Binder design against a RelE/ParE family toxin

The target is a type II toxin-antitoxin system RelE/ParE family toxin from a Spirochaetaceae bacterium.

Target sequence: MIRIIWSTIAAQDLDDIVSWILDNHSTRQAESFVNTIDAEVQQLLQQPQSGRVIPELERQNITKYHELVLPPWRLFYTIDSDQVLIHAVIDGKRNIEDVLLRRNIR

Starting minibinder: MTAEEMFEELARLMERARKGFSYLAGAVFPRLMLSFLKEASSPKSSKKKMRKQYKKIKALLEVYEEKEEKKEQ

In silico complex, binder last:
Amino acid sequence: MIRIIWSTIAAQDLDDIVSWILDNHSTRQAESFVNTIDAEVQQLLQQPQSGRVIPELERQNITKYHELVLPPWRLFYTIDSDQVLIHAVIDGKRNIEDVLLRRNIR
Amino acid sequence: MTAEEMFEELARLMERARKGFSYLAGAVFPRLMLSFLKEASSPKSSKKKMRKQYKKIKALLEVYEEKEEKKEQ
């Protein structure tokens, strides 16, 4: 049985994004974001490898990191046995390598 | 309204809206409410900022309550 695990930092990312949407947009957009993320992440229970390998890292022969692209956001995860571990949800304009290094995600 | 009264109102609303939560909403929204209480207890908090946050969280929970009411029709 596949389990989805949100790291503490990734959960904080999610909370921060919801708060930001509430501050700068509408409650309907916040609800839509939450439901969209939930639906996309729930599909990983059936197909954990459905997210593409992160292209920036694939060019460096690092293939264990997958992503779901939900513009303007990118959600980064790895698969460990029967666990999907979500490491980050970030603005797609950000440098992924900087985020992973600052968070000590390897 | 005091910070405690606002939190109690959000808590009552969350219990009504909970049936309509997606899995992720069930994790995120309790954390948003705890953050509100933590901010409201801070000596740096302002009543205007706190009331603005209360209204935003309330409106979000009401969206989910409306969805649940439509299912019951």

Every structure and outcome here is a computed prediction, not a measurement.

Round 1. Three binder swaps come together: leucine 24 to phenylalanine, valine 28 to isoleucine and lysine 56 to arginine. Predicted association is strongly disfavored relative to the parent sequence, and no reliable pose emerges. In the parent, Leu24 and Val28 meet a hydrophobic target patch around Leu14, while Lys56 pairs with target Asp23. No single swap can be blamed.

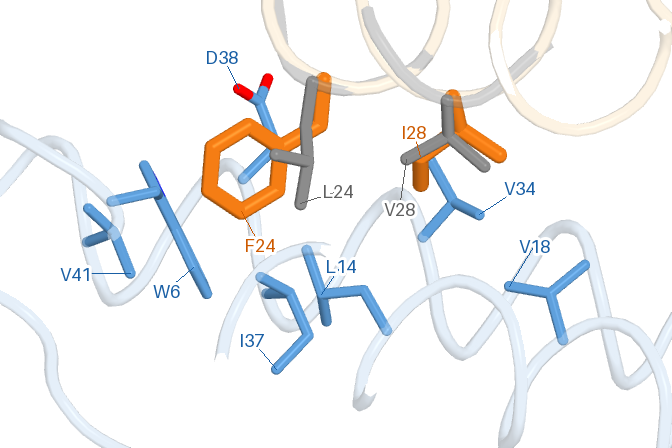
Leucine 24 to phenylalanine and valine 28 to isoleucine near target Trp6, Leu14 and Val18, with old side chains gray, new ones orange and target residues blue. Each close-up shows one of several predicted models, with close polar atoms joined by dashes; a bond that most other predictions lack is treated as absent in the text.

Round 2. Changing lysine 67 to glutamate strengthens the predicted interaction. This helix 3 position trades a salt bridge with target Glu31 for one with target Arg28, which may be the better-placed partner. Elsewhere, binder Ser22 gains a hydrogen bond to target Asn35, and Leu24 loses contact with target Ile37. Glu67 is carried forward.

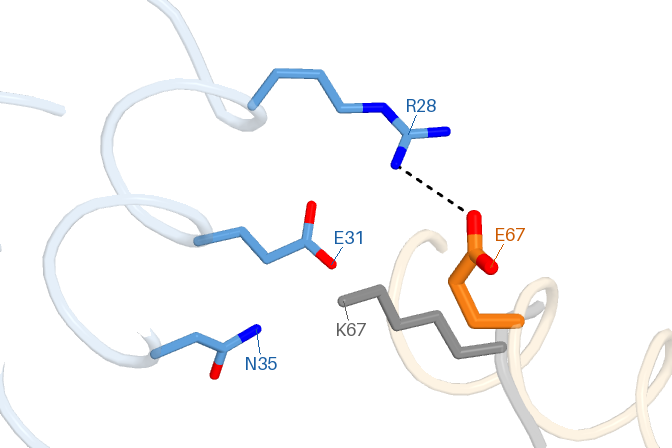
Lysine 67 to glutamate, with target Arg28, Glu31 and Asn35.

Round 3. The arginine 31 to histidine variant looks like a far worse binder in the model, which cannot place it confidently. Arg31, on helix 2, packs against target Asp15 and forms a salt bridge with it. Histidine is shorter and mostly neutral, so it probably cannot do either job as well.

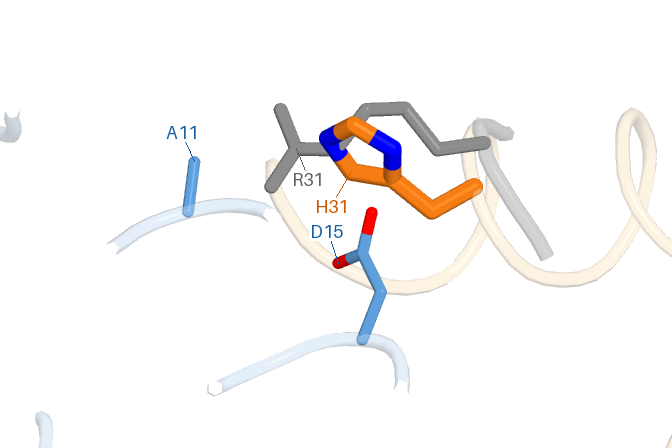
Arginine 31 to histidine, overlaid on the parent's pose beside target Ala11 and Asp15.

Round 4. With alanine 25 to leucine, leucine 32 to alanine and glutamate 67 to glutamine, predicted association is heavily disfavored and the pose is uncertain. Ala25 and Leu32 only graze the target in the parent. Glutamine removes the charge that pairs with target Arg28, but its share of the loss is unknown.

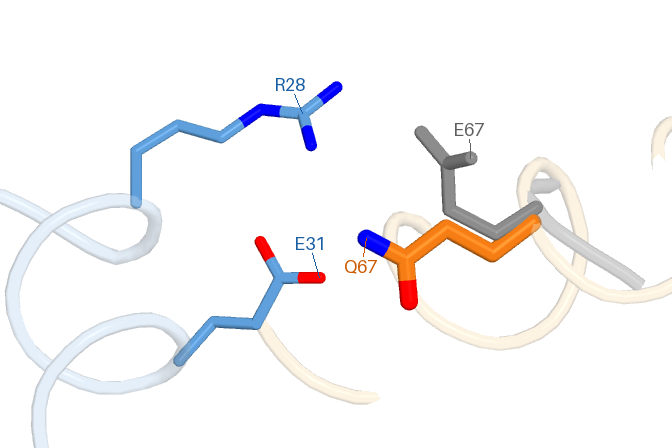
Glutamate 67 to glutamine, overlaid on the parent's pose near target Arg28 and Glu31.

Round 5. Swapping tyrosine 23 to glutamate, valine 28 to proline and leucine 32 to phenylalanine greatly weakens the predicted interaction, leaving no dependable pose. Tyr23 makes a backbone hydrogen bond to target Asp38, so glutamate could bring like charges together. Proline could distort helix 2 where it meets target Leu14 and Val18. Neither possibility is tested alone.

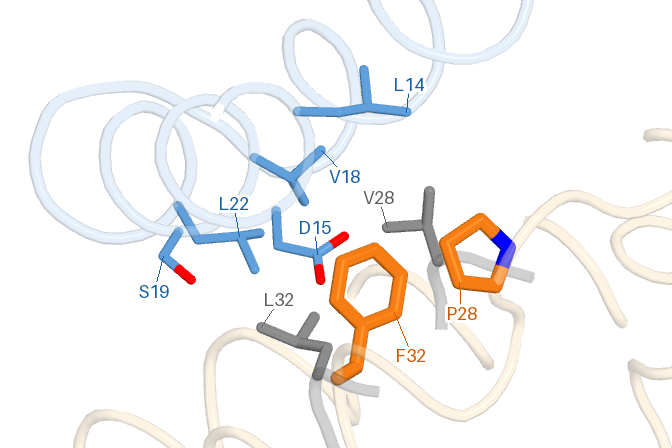
Valine 28 to proline and leucine 32 to phenylalanine, overlaid on the parent's pose near target Leu14, Val18 and Leu22.

Round 6. The arginine 31 to tryptophan variant is modelled as a much poorer binder, without a settled pose. Tryptophan offers ample surface but no charge for target Asp15. Together with histidine, it suggests that a ring cannot replace this long, positive side chain.

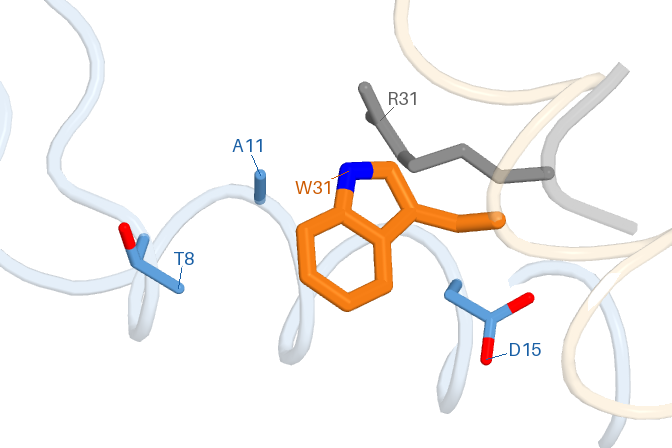
Arginine 31 to tryptophan, with target Thr8, Ala11 and Asp15.

Round 7. For leucine 24 to tryptophan, predicted association falls far below that of the parent sequence, and placement becomes unreliable. Leu24, early in helix 2, packs against target Trp6, Leu14 and Asp38, and its backbone hydrogen bonds to that aspartate. The bulky double ring probably fits this site poorly.

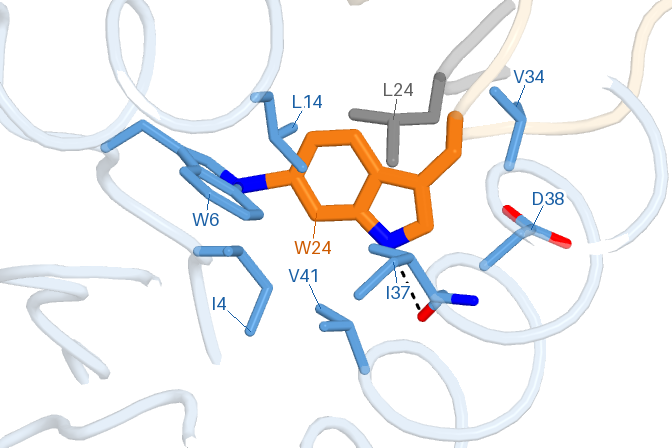
Leucine 24 to tryptophan, with target Trp6, Leu14, Ile37 and Asp38.

Round 8. Changing methionine 50 to isoleucine leaves the predicted interaction about the same. Neither side chain at this helix 3 position makes lasting contact with the target. Binder Leu24 regains target Ile37, while Ser22 loses its bond to target Asn35. The parent sequence stays.

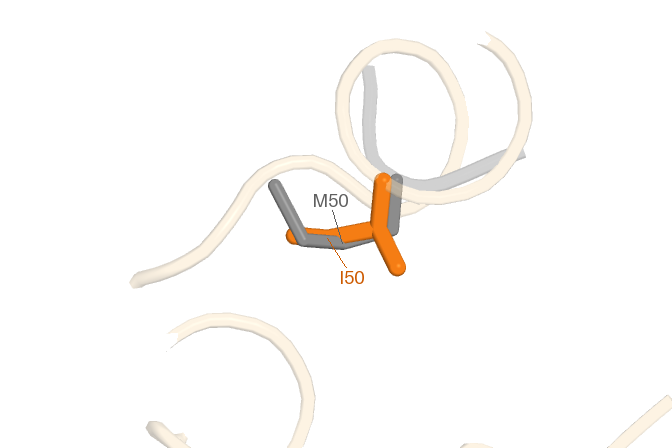
Methionine 50 to isoleucine, with no target residue close enough to draw.

Round 9. The alanine 59 to glycine variant looks like a worse binder in the prediction. Alanine's methyl group rests on target Thr27, which glycine hardly reaches, and binder Val28 also loses contact with target Val18. Glycine's flexibility may additionally loosen helix 3.

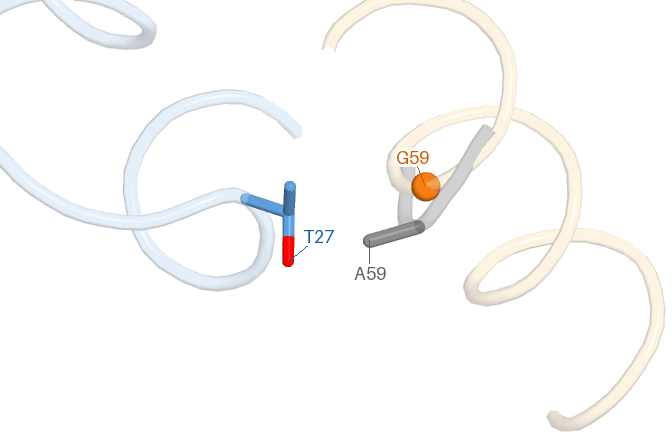
Alanine 59 to glycine, beside target Thr27.

Round 10. With serine 22 to alanine, predicted association is strongly disfavored, and no trustworthy pose remains. Ser22 sits in the loop before helix 2, hydrogen bonding to target Asn35 and Asp38. Alanine lacks only the hydroxyl, suggesting that this small polar group helps anchor the loop.

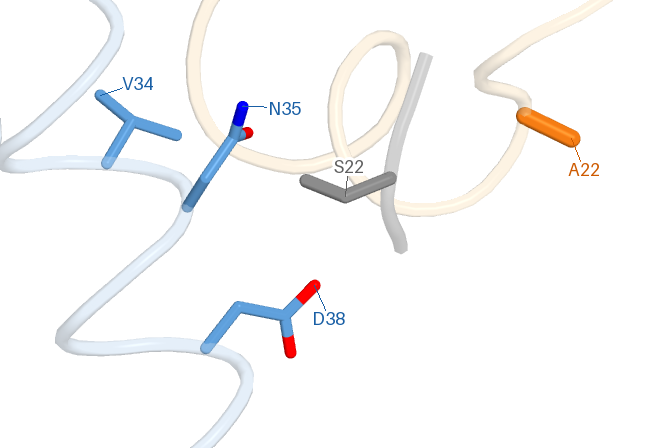
Serine 22 to alanine, overlaid on the parent's pose near target Asn35 and Asp38.

Round 11. Swapping leucine 24 to asparagine sharply weakens the predicted interaction and leaves the pose unresolved. Asparagine is close to leucine in size, but its polar amide is a poor partner for target Trp6 and Leu14. Hydrophobic character seems to matter here as well as shape.

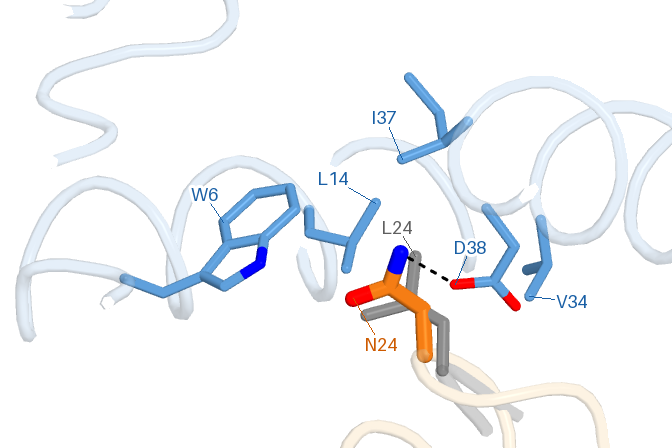
Leucine 24 to asparagine, with target Trp6, Leu14 and Asp38.

Round 12. The variant combining leucine 24 to methionine, phenylalanine 29 to tyrosine and glutamate 67 to serine is predicted to be a far worse binder, with no clear pose. These swaps disturb, respectively, the packing on target Trp6 and Leu14, a contact with target Val34 and the salt bridge to target Arg28. Their effects cannot be separated.

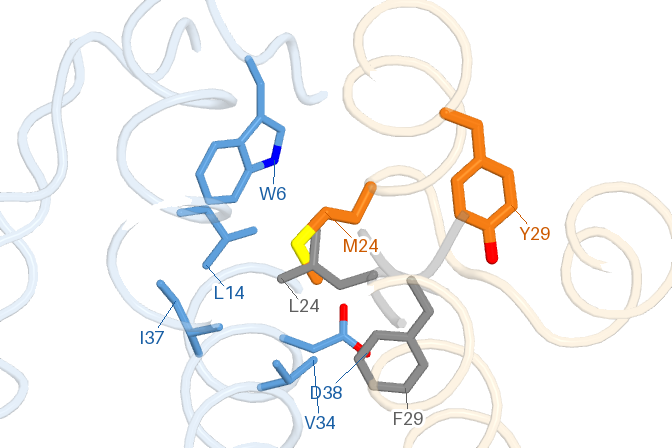
Leucine 24 to methionine and phenylalanine 29 to tyrosine, near target Trp6, Leu14 and Val34.

Round 13. For serine 35 to arginine, predicted association is favored over the parent sequence. Serine at this helix 2 position has no consistent target contact. Arginine packs on target Asp15, forms a salt bridge with Asp16 and hydrogen bonds to Ser19. Its reach and positive charge appear to suit this acidic stretch, and Arg35 is kept.

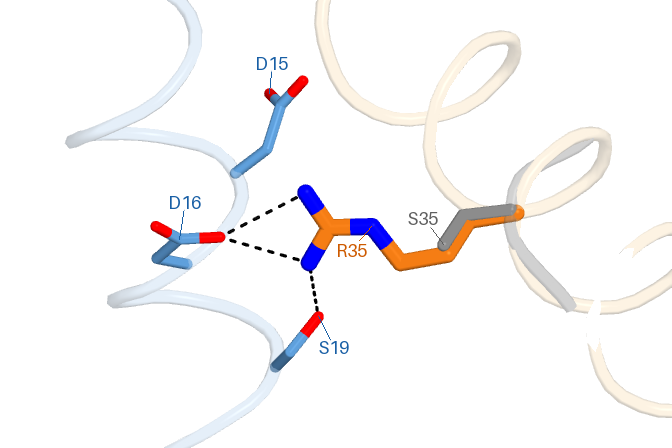
Serine 35 to arginine, with target Asp15, Asp16 and Ser19.

Round 14. Changing leucine 24 to tyrosine weakens the predicted interaction, though a pose survives. Tyrosine hydrogen bonds to target Trp6 and reaches Ile37 and Val41, but gives up Leu14. Binder Leu60 also loses target Ala30, and Tyr64 loses target Asn35. Accommodating the ring may shift the binder, so new local contacts come at a cost elsewhere.

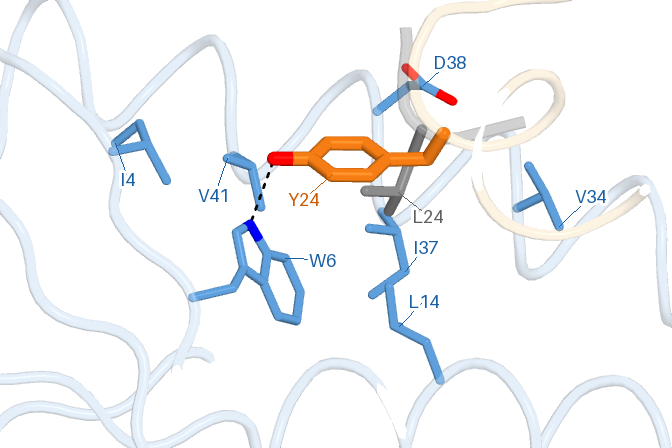
Leucine 24 to tyrosine, with target Trp6, Leu14, Ile37 and Val41.

Round 15. The variant with valine 28 to methionine, serine 42 to asparagine and glutamate 72 to glutamine looks like a better binder in the model. Met28 keeps target Val18 and exchanges Leu14 for Val34. Binder Arg31 gains packing on target Ala11, and Val63 on target Thr27, while Ser22, Arg35 and Lys56 each lose a hydrogen bond. Positions 42 and 72 have no steady target contact, making methionine a plausible but unproven cause. All three swaps are carried forward.

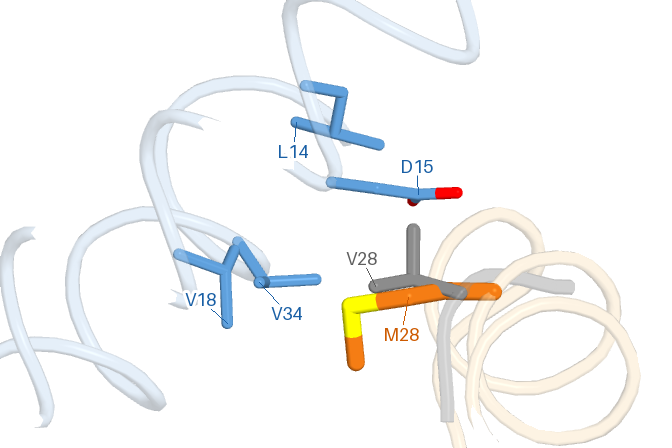
Valine 28 to methionine, with target Leu14, Val18 and Val34.

Round 16. With valine 63 to leucine, predicted association is on par with the parent sequence. Both side chains pack from helix 3 against target Thr27 and Glu31. Leucine also touches target Arg28, without evident benefit, so valine stays.

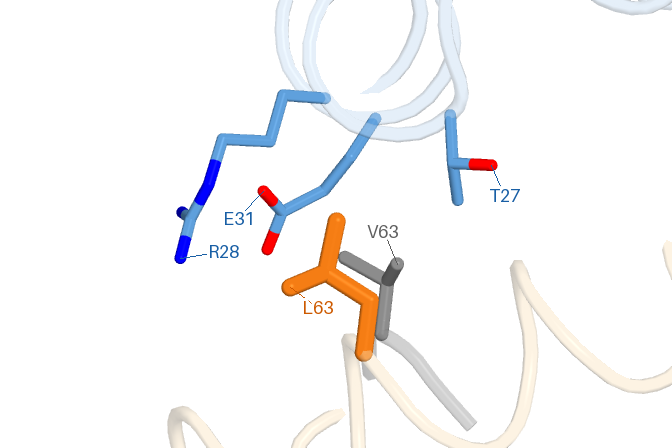
Valine 63 to leucine, with target Thr27, Arg28 and Glu31.

Round 17. Swapping tyrosine 23 to aspartate, alanine 25 to isoleucine and tyrosine 64 to phenylalanine greatly weakens the predicted interaction, and no convincing pose is found. Phenylalanine lacks the hydroxyl for Tyr64's hydrogen bond to target Asn35. Aspartate near target Asp38 or added bulk near target Val34 could also be responsible.

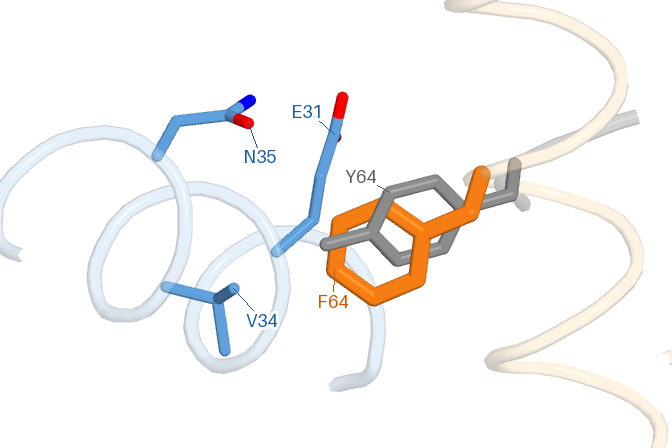
Tyrosine 64 to phenylalanine, with target Glu31, Val34 and Asn35.

Round 18. The lysine 52 to arginine variant is modelled as neither a better nor a worse binder. Both residues form a salt bridge from helix 3 to target Asp23, suggesting that either positive group serves. Lysine is retained.

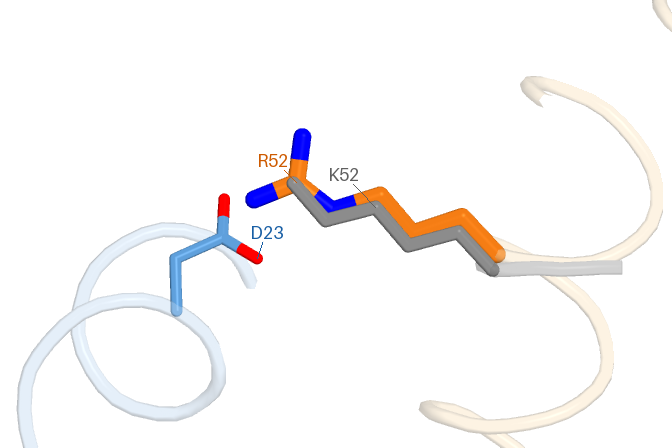
Lysine 52 to arginine, beside target Asp23.

Round 19. For leucine 60 to serine, predicted association is heavily disfavored, with no reliable placement. Leu60 packs against target Ala30 and Glu31. Small, polar serine probably leaves a gap between helix 3 and the target.

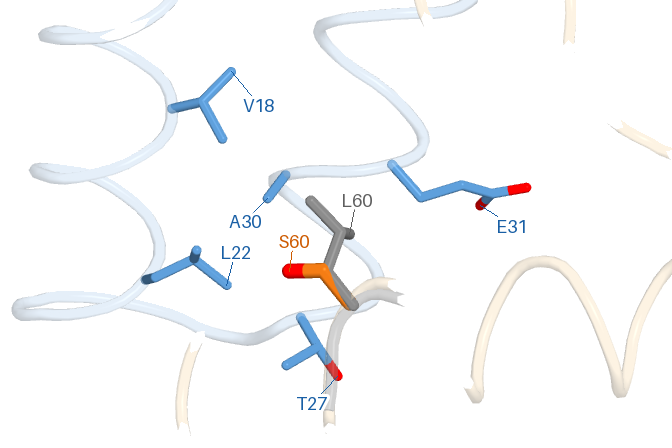
Leucine 60 to serine, overlaid on the parent's pose near target Leu22, Ala30 and Glu31.

The best design overall comes from round 15 and carries Met28, Arg35, Asn42, Glu67 and Gln72. It has a confidently modelled interface and is predicted to bind far better than the start.

Final sequence: MTAEEMFEELARLMERARKGFSYLAGAMFPRLMLRFLKEASNPKSSKKKMRKQYKKIKALLEVYEEEEEKKQQ

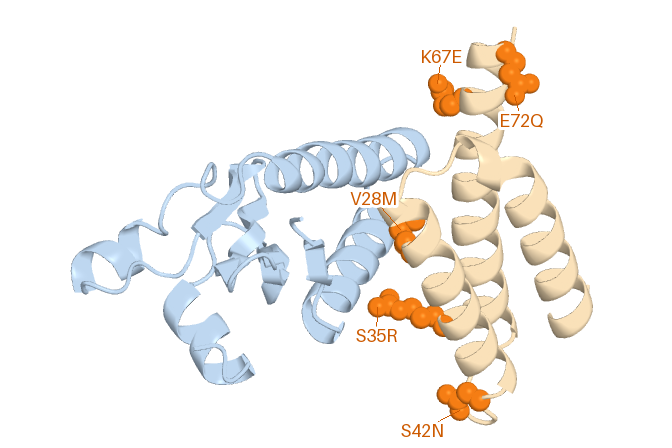
The final complex, with the target pale blue, the binder pale orange and side chains that differ from the start as orange spheres.

Against this target, the predictions favor a hydrophobic core flanked by matched charges. Binder position 24 prefers leucine against target Trp6, Leu14 and Ile37. Met28 covers target Val18 and Val34, although it is never tested alone. On helix 3, Ala59 and Leu60 supply useful packing, and position 63 accepts valine or leucine.

Around that core, the predictions favor long, positive side chains at binder positions 31 and 35 for target Asp15 and Asp16, and glutamate at 67 for target Arg28. Binder Lys52 and Lys56 pair with target Asp23, and arginine serves equally at 52. Ser22's hydroxyl appears essential near target Asn35, which binder Tyr64 also hydrogen bonds to. The swaps to avoid, by these predictions, are large aromatic or polar residues at 24, rings in place of Arg31, loss of the hydroxyl at 22, and smaller side chains at 59 or 60.